The target is a DUF6455 domain-containing protein from Rhodobacterales.

Target sequence: MHSLGNPIKHFWLVQDMARSTGVDLAQARRDGRLSPEDWSAMVTRCRGCQWTEGCEHWLDANKQGADAEVPPGCANRAVFDRLRETV

Starting minibinder sequence: DNLLRRLRIIERELEEFFFKIYVFIAILEKDLKANGDYSEEAKEEALKMLIEFIKQAREEMIKKIEKELAQ

Every structure described here, and the effect of every mutation, comes from computational prediction rather than measurement.

Q: What do the binder mutations R12→H, E52→D and A57→E do to the starting design?

A: Predicted binding is reduced. On the binder's second helix, the shorter D52 only grazes target I8, and E57 gives up alanine's contact with target W12. Binder F53 and Q56 also stop resting against W12, suggesting that a larger, charged residue fits poorly beside this ring. On the first helix, H12 loses a faint contact with target R30. The starting design remains the parent.

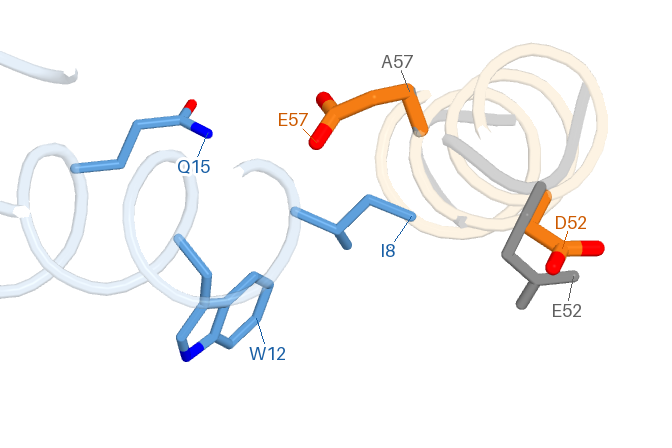
A57→E and E52→D near target I8, W12 and Q15, with old side chains in gray, new ones in orange and target residues in blue. Only one of the repeated predictions is pictured each time, with dashes for its possible hydrogen bonds; some don't hold up in repeat predictions, and the text doesn't count them.

Q: How does a mutant with N35→I, E52→V and Q56→V fare?

A: It has reduced predicted binding and is dropped. The valines still touch target I8 and W12, but V56 cannot make glutamine's hydrogen bond to W12, and binder K20 and E60 lose theirs to target Q15. These polar losses may explain the result. Binder position 35 has no stable target contact either way.

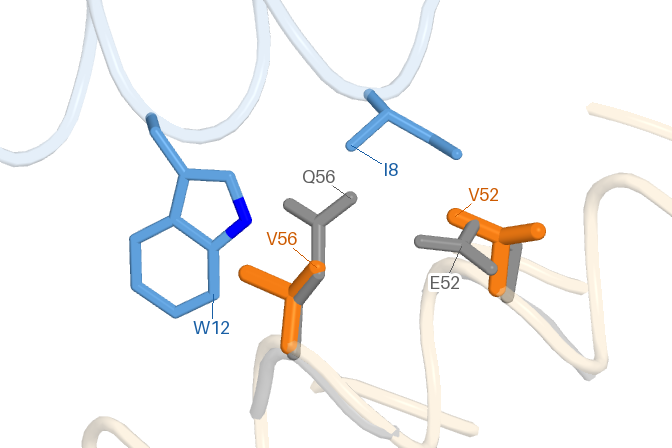
Q56→V and E52→V beside target I8 and W12.

Q: What happens with E16→D and F19→T, both on the first helix?

A: Predicted binding is improved. The shorter D16 stays against target A26 and gains a salt bridge to target R30. T19 keeps phenylalanine's contact with target R29, adds a hydrogen bond to it and touches target W39. Small polar side chains seem to suit this arginine-bearing patch, though neither mutation can be credited alone. This mutant becomes the parent.

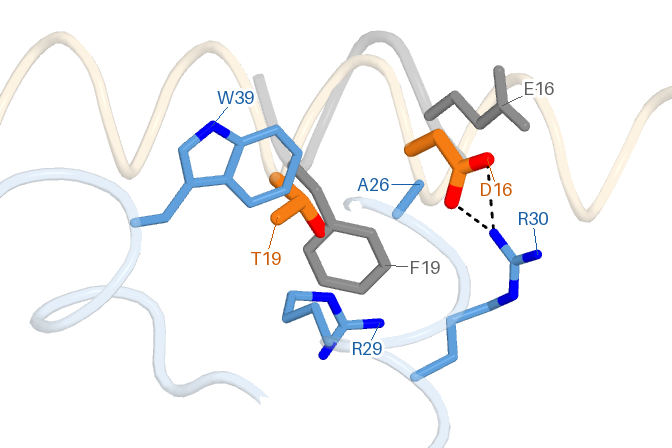
E16→D and F19→T with target A26, R29, R30 and W39.

Q: How does this parent respond to K20→A, Q56→E and A57→Q?

A: Predicted binding is greatly reduced, and the mutant is discarded. Binder K20 lies against target F11 and W39 and hydrogen-bonds to Q15, whereas alanine reaches only F11. Q57 still touches target W12 and E56 keeps the hydrogen bond to it, but binder positions 53 and 56 lose their packing there. Both helices appear to fit less closely.

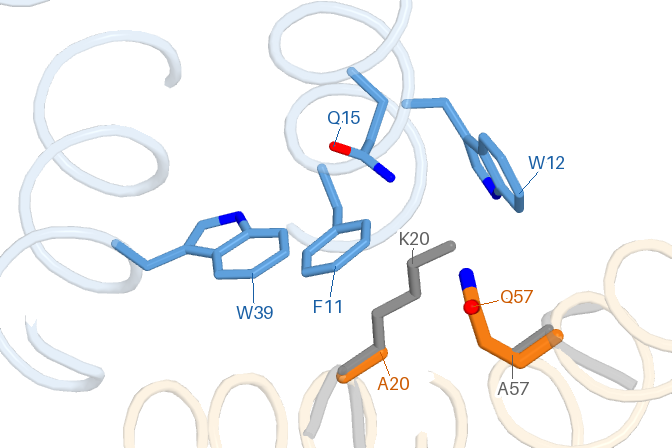
K20→A and A57→Q among target F11, W12, Q15 and W39.

Q: What is the effect of E15→D, A26→I and Q56→M?

A: Predicted binding is essentially unchanged, so the parent stays. Binder D15 preserves the salt bridge to target R29, and I26 reaches target P36, E37 and S40, where alanine only brushes S40. M56 trades the hydrogen bond to target W12 for contact with I8 while staying against the ring. Extra contacts do not necessarily make a better design.

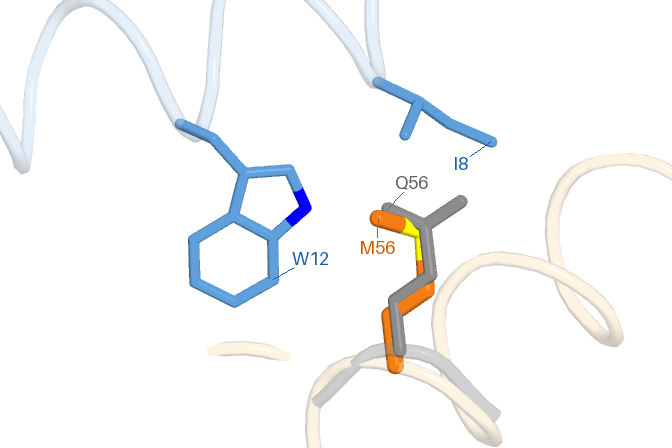
Q56→M next to target I8 and W12.

Q: What if Q56→M is paired with D16→Q?

A: This pair reduces predicted binding and is not kept. M56 sits as it does in the previous mutant, while Q16 touches target A26 without the salt bridge to R30. Binder K20 and E60 also lose their hydrogen bonds to target Q15. Since Q56→M is tolerated in other company, position 16 is the likelier cause.

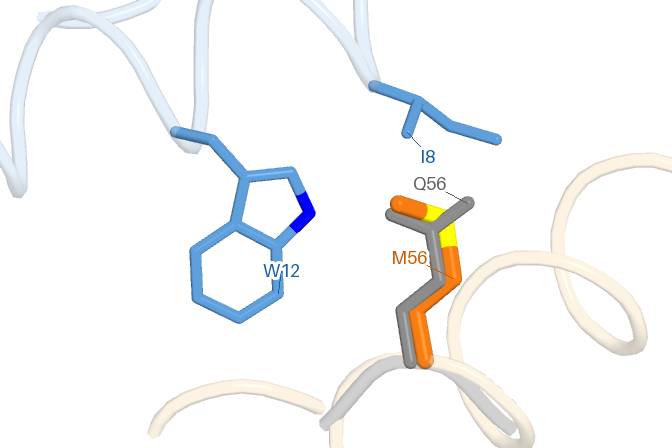
Q56→M with target I8 and W12.

Q: What comes of combining E15→M, F53→L and E60→R?

A: Predicted binding is about the same, and the parent is retained. M15 forfeits the salt bridge to target R29, and L53 stays on target F11 and W12 but leaves I8. R60 remains against W12 and swaps a hydrogen bond to target Q15 for a salt bridge to the target's D16. Gains may offset losses, or the lost contacts may matter little.

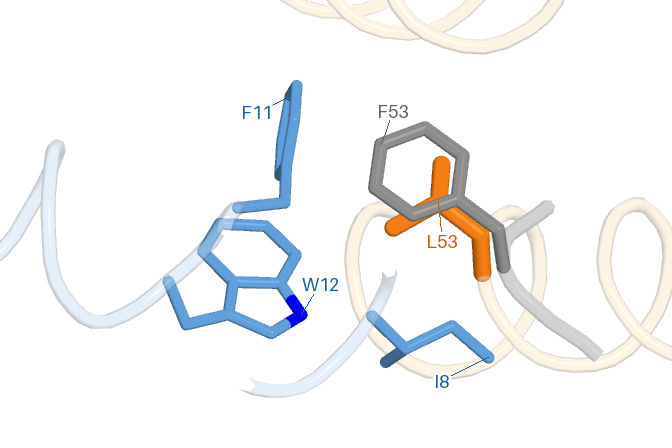
F53→L facing target I8, F11 and W12.

Q: How do F24→M and E52→K affect the design?

A: They leave predicted binding roughly unchanged and are not carried forward. Flexible, nonpolar M24 covers target P7 and I8 as phenylalanine does, and also reaches F11. K52 still leans on target I8 despite the reversed charge, suggesting that this contact depends on the side chain's carbon stretch more than its tip.

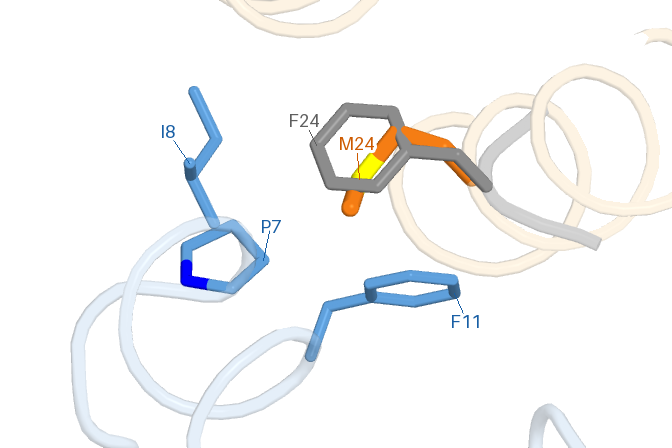
F24→M beside target P7, I8 and F11.

Q: And if F24→M comes with K20→N and Y22→K?

A: Predicted binding is reduced, so the parent stands. N20 keeps target F11 but loses lysine's contact with W39 and its hydrogen bond to Q15. K22 loses tyrosine's contact with target P36, and binder V23 leaves that proline too. M24 makes the same contacts as in the previous mutant, which points to position 20, position 22 or both.

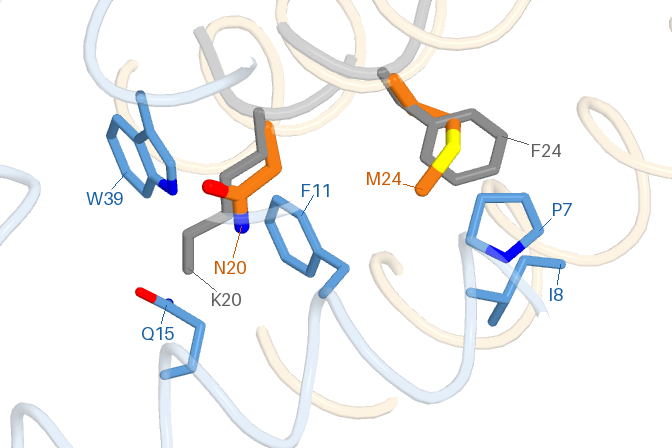
F24→M and K20→N with target P7, I8, F11, Q15 and W39.

Q: What do E15→L and A26→S do?

A: Predicted binding is effectively unchanged, and neither mutation is adopted. Leucine cannot form glutamate's salt bridge to target R29, and serine, like alanine, only skims target S40. That salt bridge appears dispensable, as is common for charge pairs exposed to water.

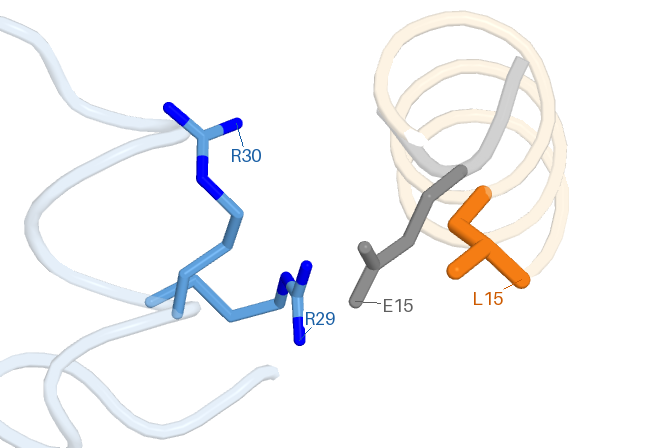
E15→L near target R29 and R30.

Q: How does the mutant with D16→N and M49→Q compare with the parent?

A: Its predicted binding is about level, so the parent is kept. N16 stays on target A26 and replaces the salt bridge to R30 with a hydrogen bond. Asparagine is close to aspartate in shape, so a short polar group that meets R30 may matter more than a full charge. Q49 holds target P7 but lets go of I8.

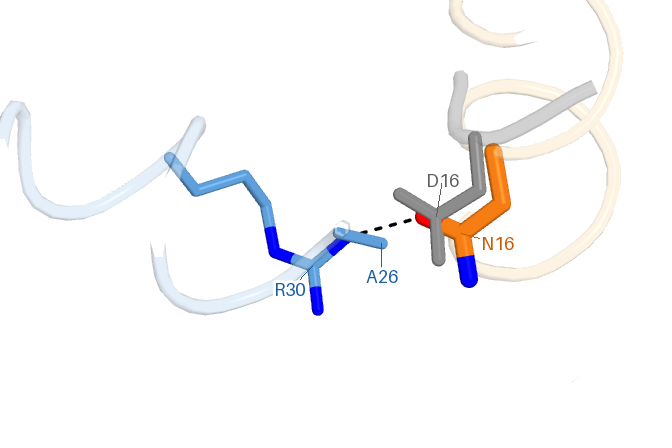
D16→N alongside target A26 and R30.

Q: What follows from M49→F and E60→D on the second helix?

A: There is no real change in predicted binding, and the parent stays. F49 covers target P7 and I8 just as methionine does. D60 still touches target W12, but the hydrogen bonds from binder positions 60 and 20 to target Q15 disappear. Those bonds therefore seem insufficient on their own to explain the earlier reductions.

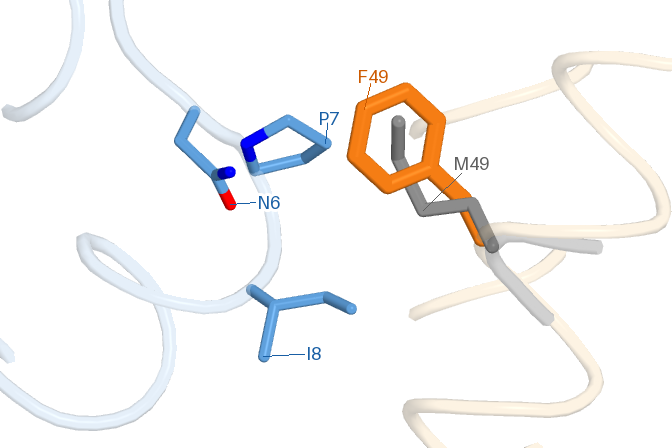
M49→F by target N6, P7 and I8.

Q: What is the result of V23→L, M49→S and A57→N?

A: Predicted binding is sharply reduced, and the mutant is dropped. Binder V23 nestles among target F11, P36, W39 and S40, while the longer leucine keeps only F11 and W39. Small S49 hardly reaches target P7 and I8, though N57 still meets W12. Binder D16 and T19 lose contacts too, so leucine may displace the first helix, but its effect is not isolated.

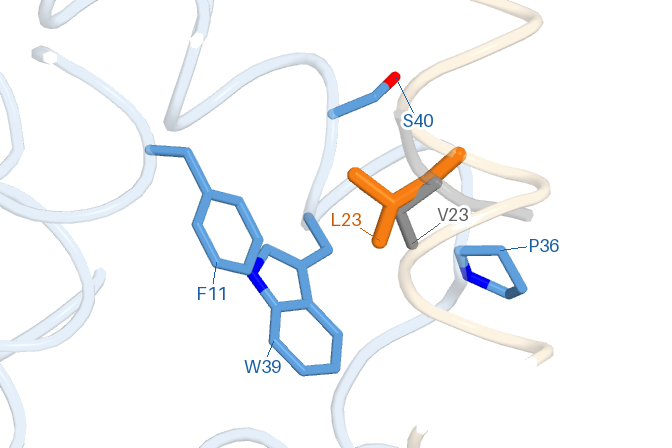
V23→L amid target F11, P36, W39 and S40.

Q: How does the parent take D16→W and E52→G?

A: Predicted binding is reduced, and both mutations are set aside. W16 spreads over target L25, A26, R29 and W39 but gives up the R30 salt bridge, and binder E15 and T19 lose their polar links to R29. G52 has no side chain to offer target I8. The broader aromatic contact apparently fails to make up for these losses, and glycine may also weaken the helix.

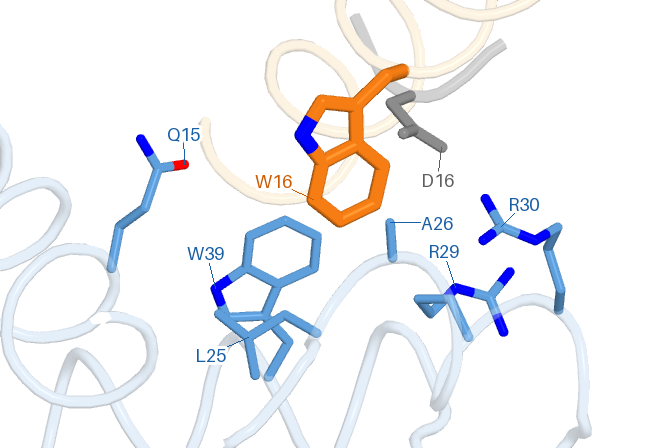
D16→W with target Q15, L25, A26, R29, R30 and W39.

Q: What happens when E15→L is joined by F53→I?

A: The mutant shows reduced predicted binding and is rejected. L15 again lacks the salt bridge to target R29, a loss tolerated earlier, so suspicion falls on I53. It touches target I8, F11 and W12 as phenylalanine does, yet binder V23 leaves F11, and T19 and K20 lose hydrogen bonds. Since leucine is tolerated at 53, isoleucine's branching near the backbone may be the difficulty.

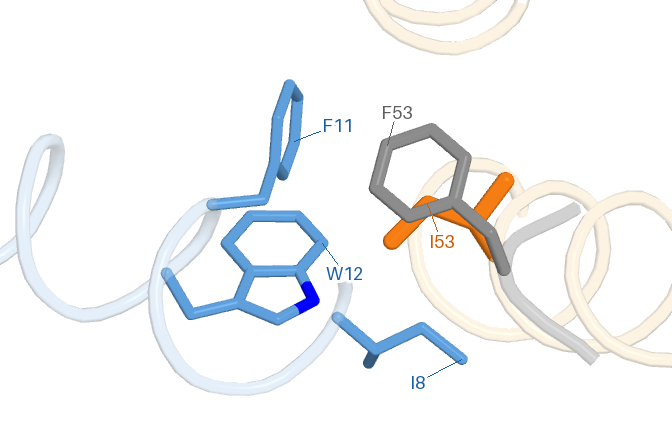
F53→I against target I8, F11 and W12.

Q: What about E15→D together with F24→M?

A: Predicted binding is nearly unchanged, so the parent continues. D15 maintains the salt bridge to target R29, and M24 again adds target F11 to its contacts with P7 and I8. Binder K30 loses its hydrogen bond to target S40, and binder A57 its contact with target W12, at no evident net cost.

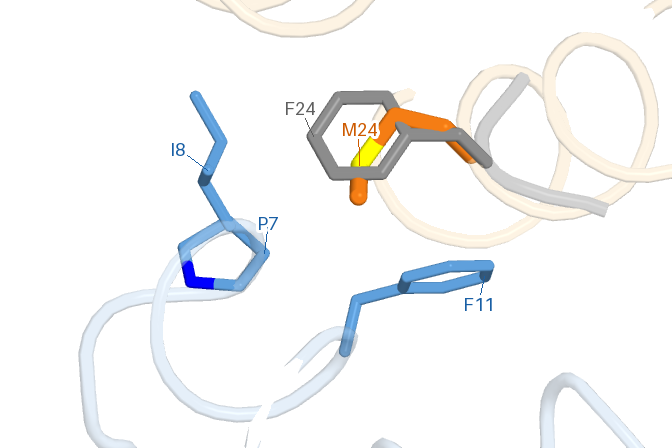
F24→M near target P7, I8 and F11.

Q: What do L7→R, K30→N and M49→I do together?

A: They improve predicted binding, and this mutant becomes the parent. The contacts do not explain why. Binder position 7 has no lasting target contact before or after, N30 only grazes target S40 where lysine makes a hydrogen bond, and I49 keeps target I8 but leaves P7. No single mutation can be credited.

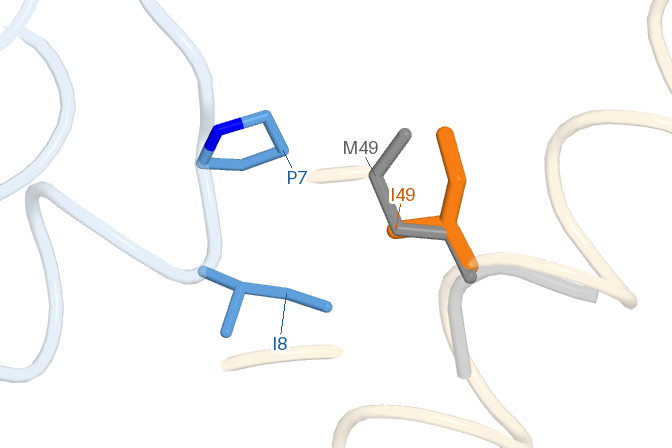
M49→I next to target P7 and I8.

Q: How do D16→Y and E60→D act on this parent?

A: Predicted binding is reduced, and the pair is not kept. Y16 lies against target A26 and W39 but loses the salt bridge to R30. D60 keeps target W12 without the hydrogen bond to Q15, a change tolerated in the previous parent. As with glutamine and tryptophan at 16, the missing link to R30 is the likelier cause.

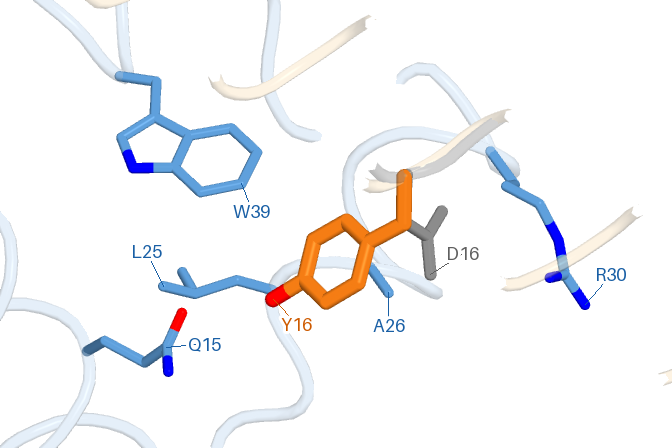
D16→Y among target Q15, L25, A26, R30 and W39.

Q: What is the effect of I27→V, D31→N and Q56→R?

A: Predicted binding is strongly reduced, so the parent stays. V27 still touches target S40 and V43, though with less bulk. Neutral N31 makes a hydrogen bond to target R47 in place of a salt bridge. R56 rests on target W12 without glutamine's hydrogen bond, and binder K20 and E60 lose theirs to target Q15. Several losses may be adding up.

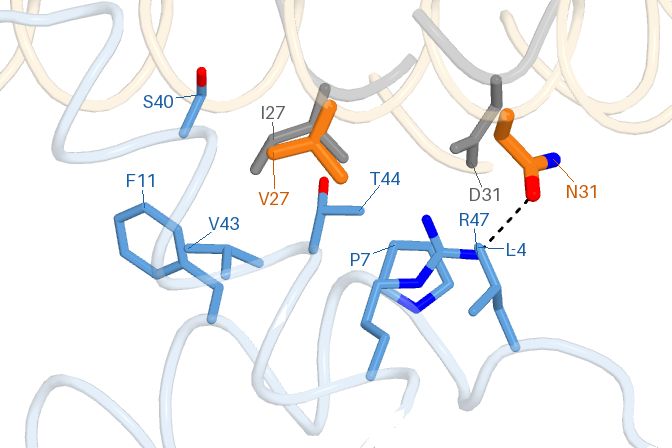
I27→V and D31→N with target residues including S40, V43, T44 and R47.

The best design overall carries L7→R, E16→D, F19→T, K30→N and M49→I. Its predicted binding is greatly improved over the starting design, and its interface is modelled with confidence.

Final sequence: DNLLRRRRIIERELEDFFTKIYVFIAILENDLKANGDYSEEAKEEALKILIEFIKQAREEMIKKIEKELAQ

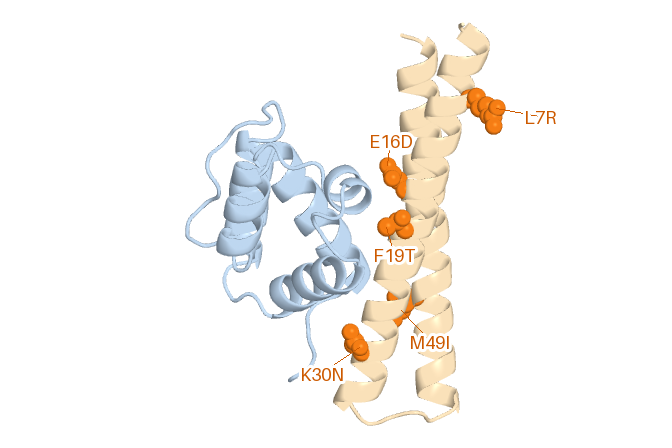
The whole final complex, with the target in pale blue, the binder in pale orange and side chains that differ from the start as orange spheres.

The predictions favor a binder that covers the target's nonpolar surface and places short polar groups by its arginines. On the first helix, that means a short partner for target R30 at position 16, with aspartate retained and asparagine tolerated, and threonine at 19 against target R29 and W39. They also favor a long lysine at 20 across target F11 and W39, tyrosine at 22 on target P36, and a compact valine at 23. Phenylalanine or methionine at 24 covers target P7 and I8, isoleucine at 27 meets target S40 and V43, and aspartate at 31 pairs with target R47.

On the second helix, the favored residues gather around target I8, F11 and W12: isoleucine at 49, a long side chain at 52, phenylalanine or leucine at 53, glutamine or possibly methionine at 56, and a small alanine at 57. Binder positions 15, 26 and 60 are more permissive, and 49 also tolerates several sizeable side chains.

Because the mutations come in groups, what to avoid is an inference. The predictions disfavor long or aromatic residues at binder position 16, shortening K20, leucine at 23, isoleucine at 53, enlarging A57, and the combination of V27, N31 and R56. They reward a good fit at these positions more reliably than simply touching more of the target.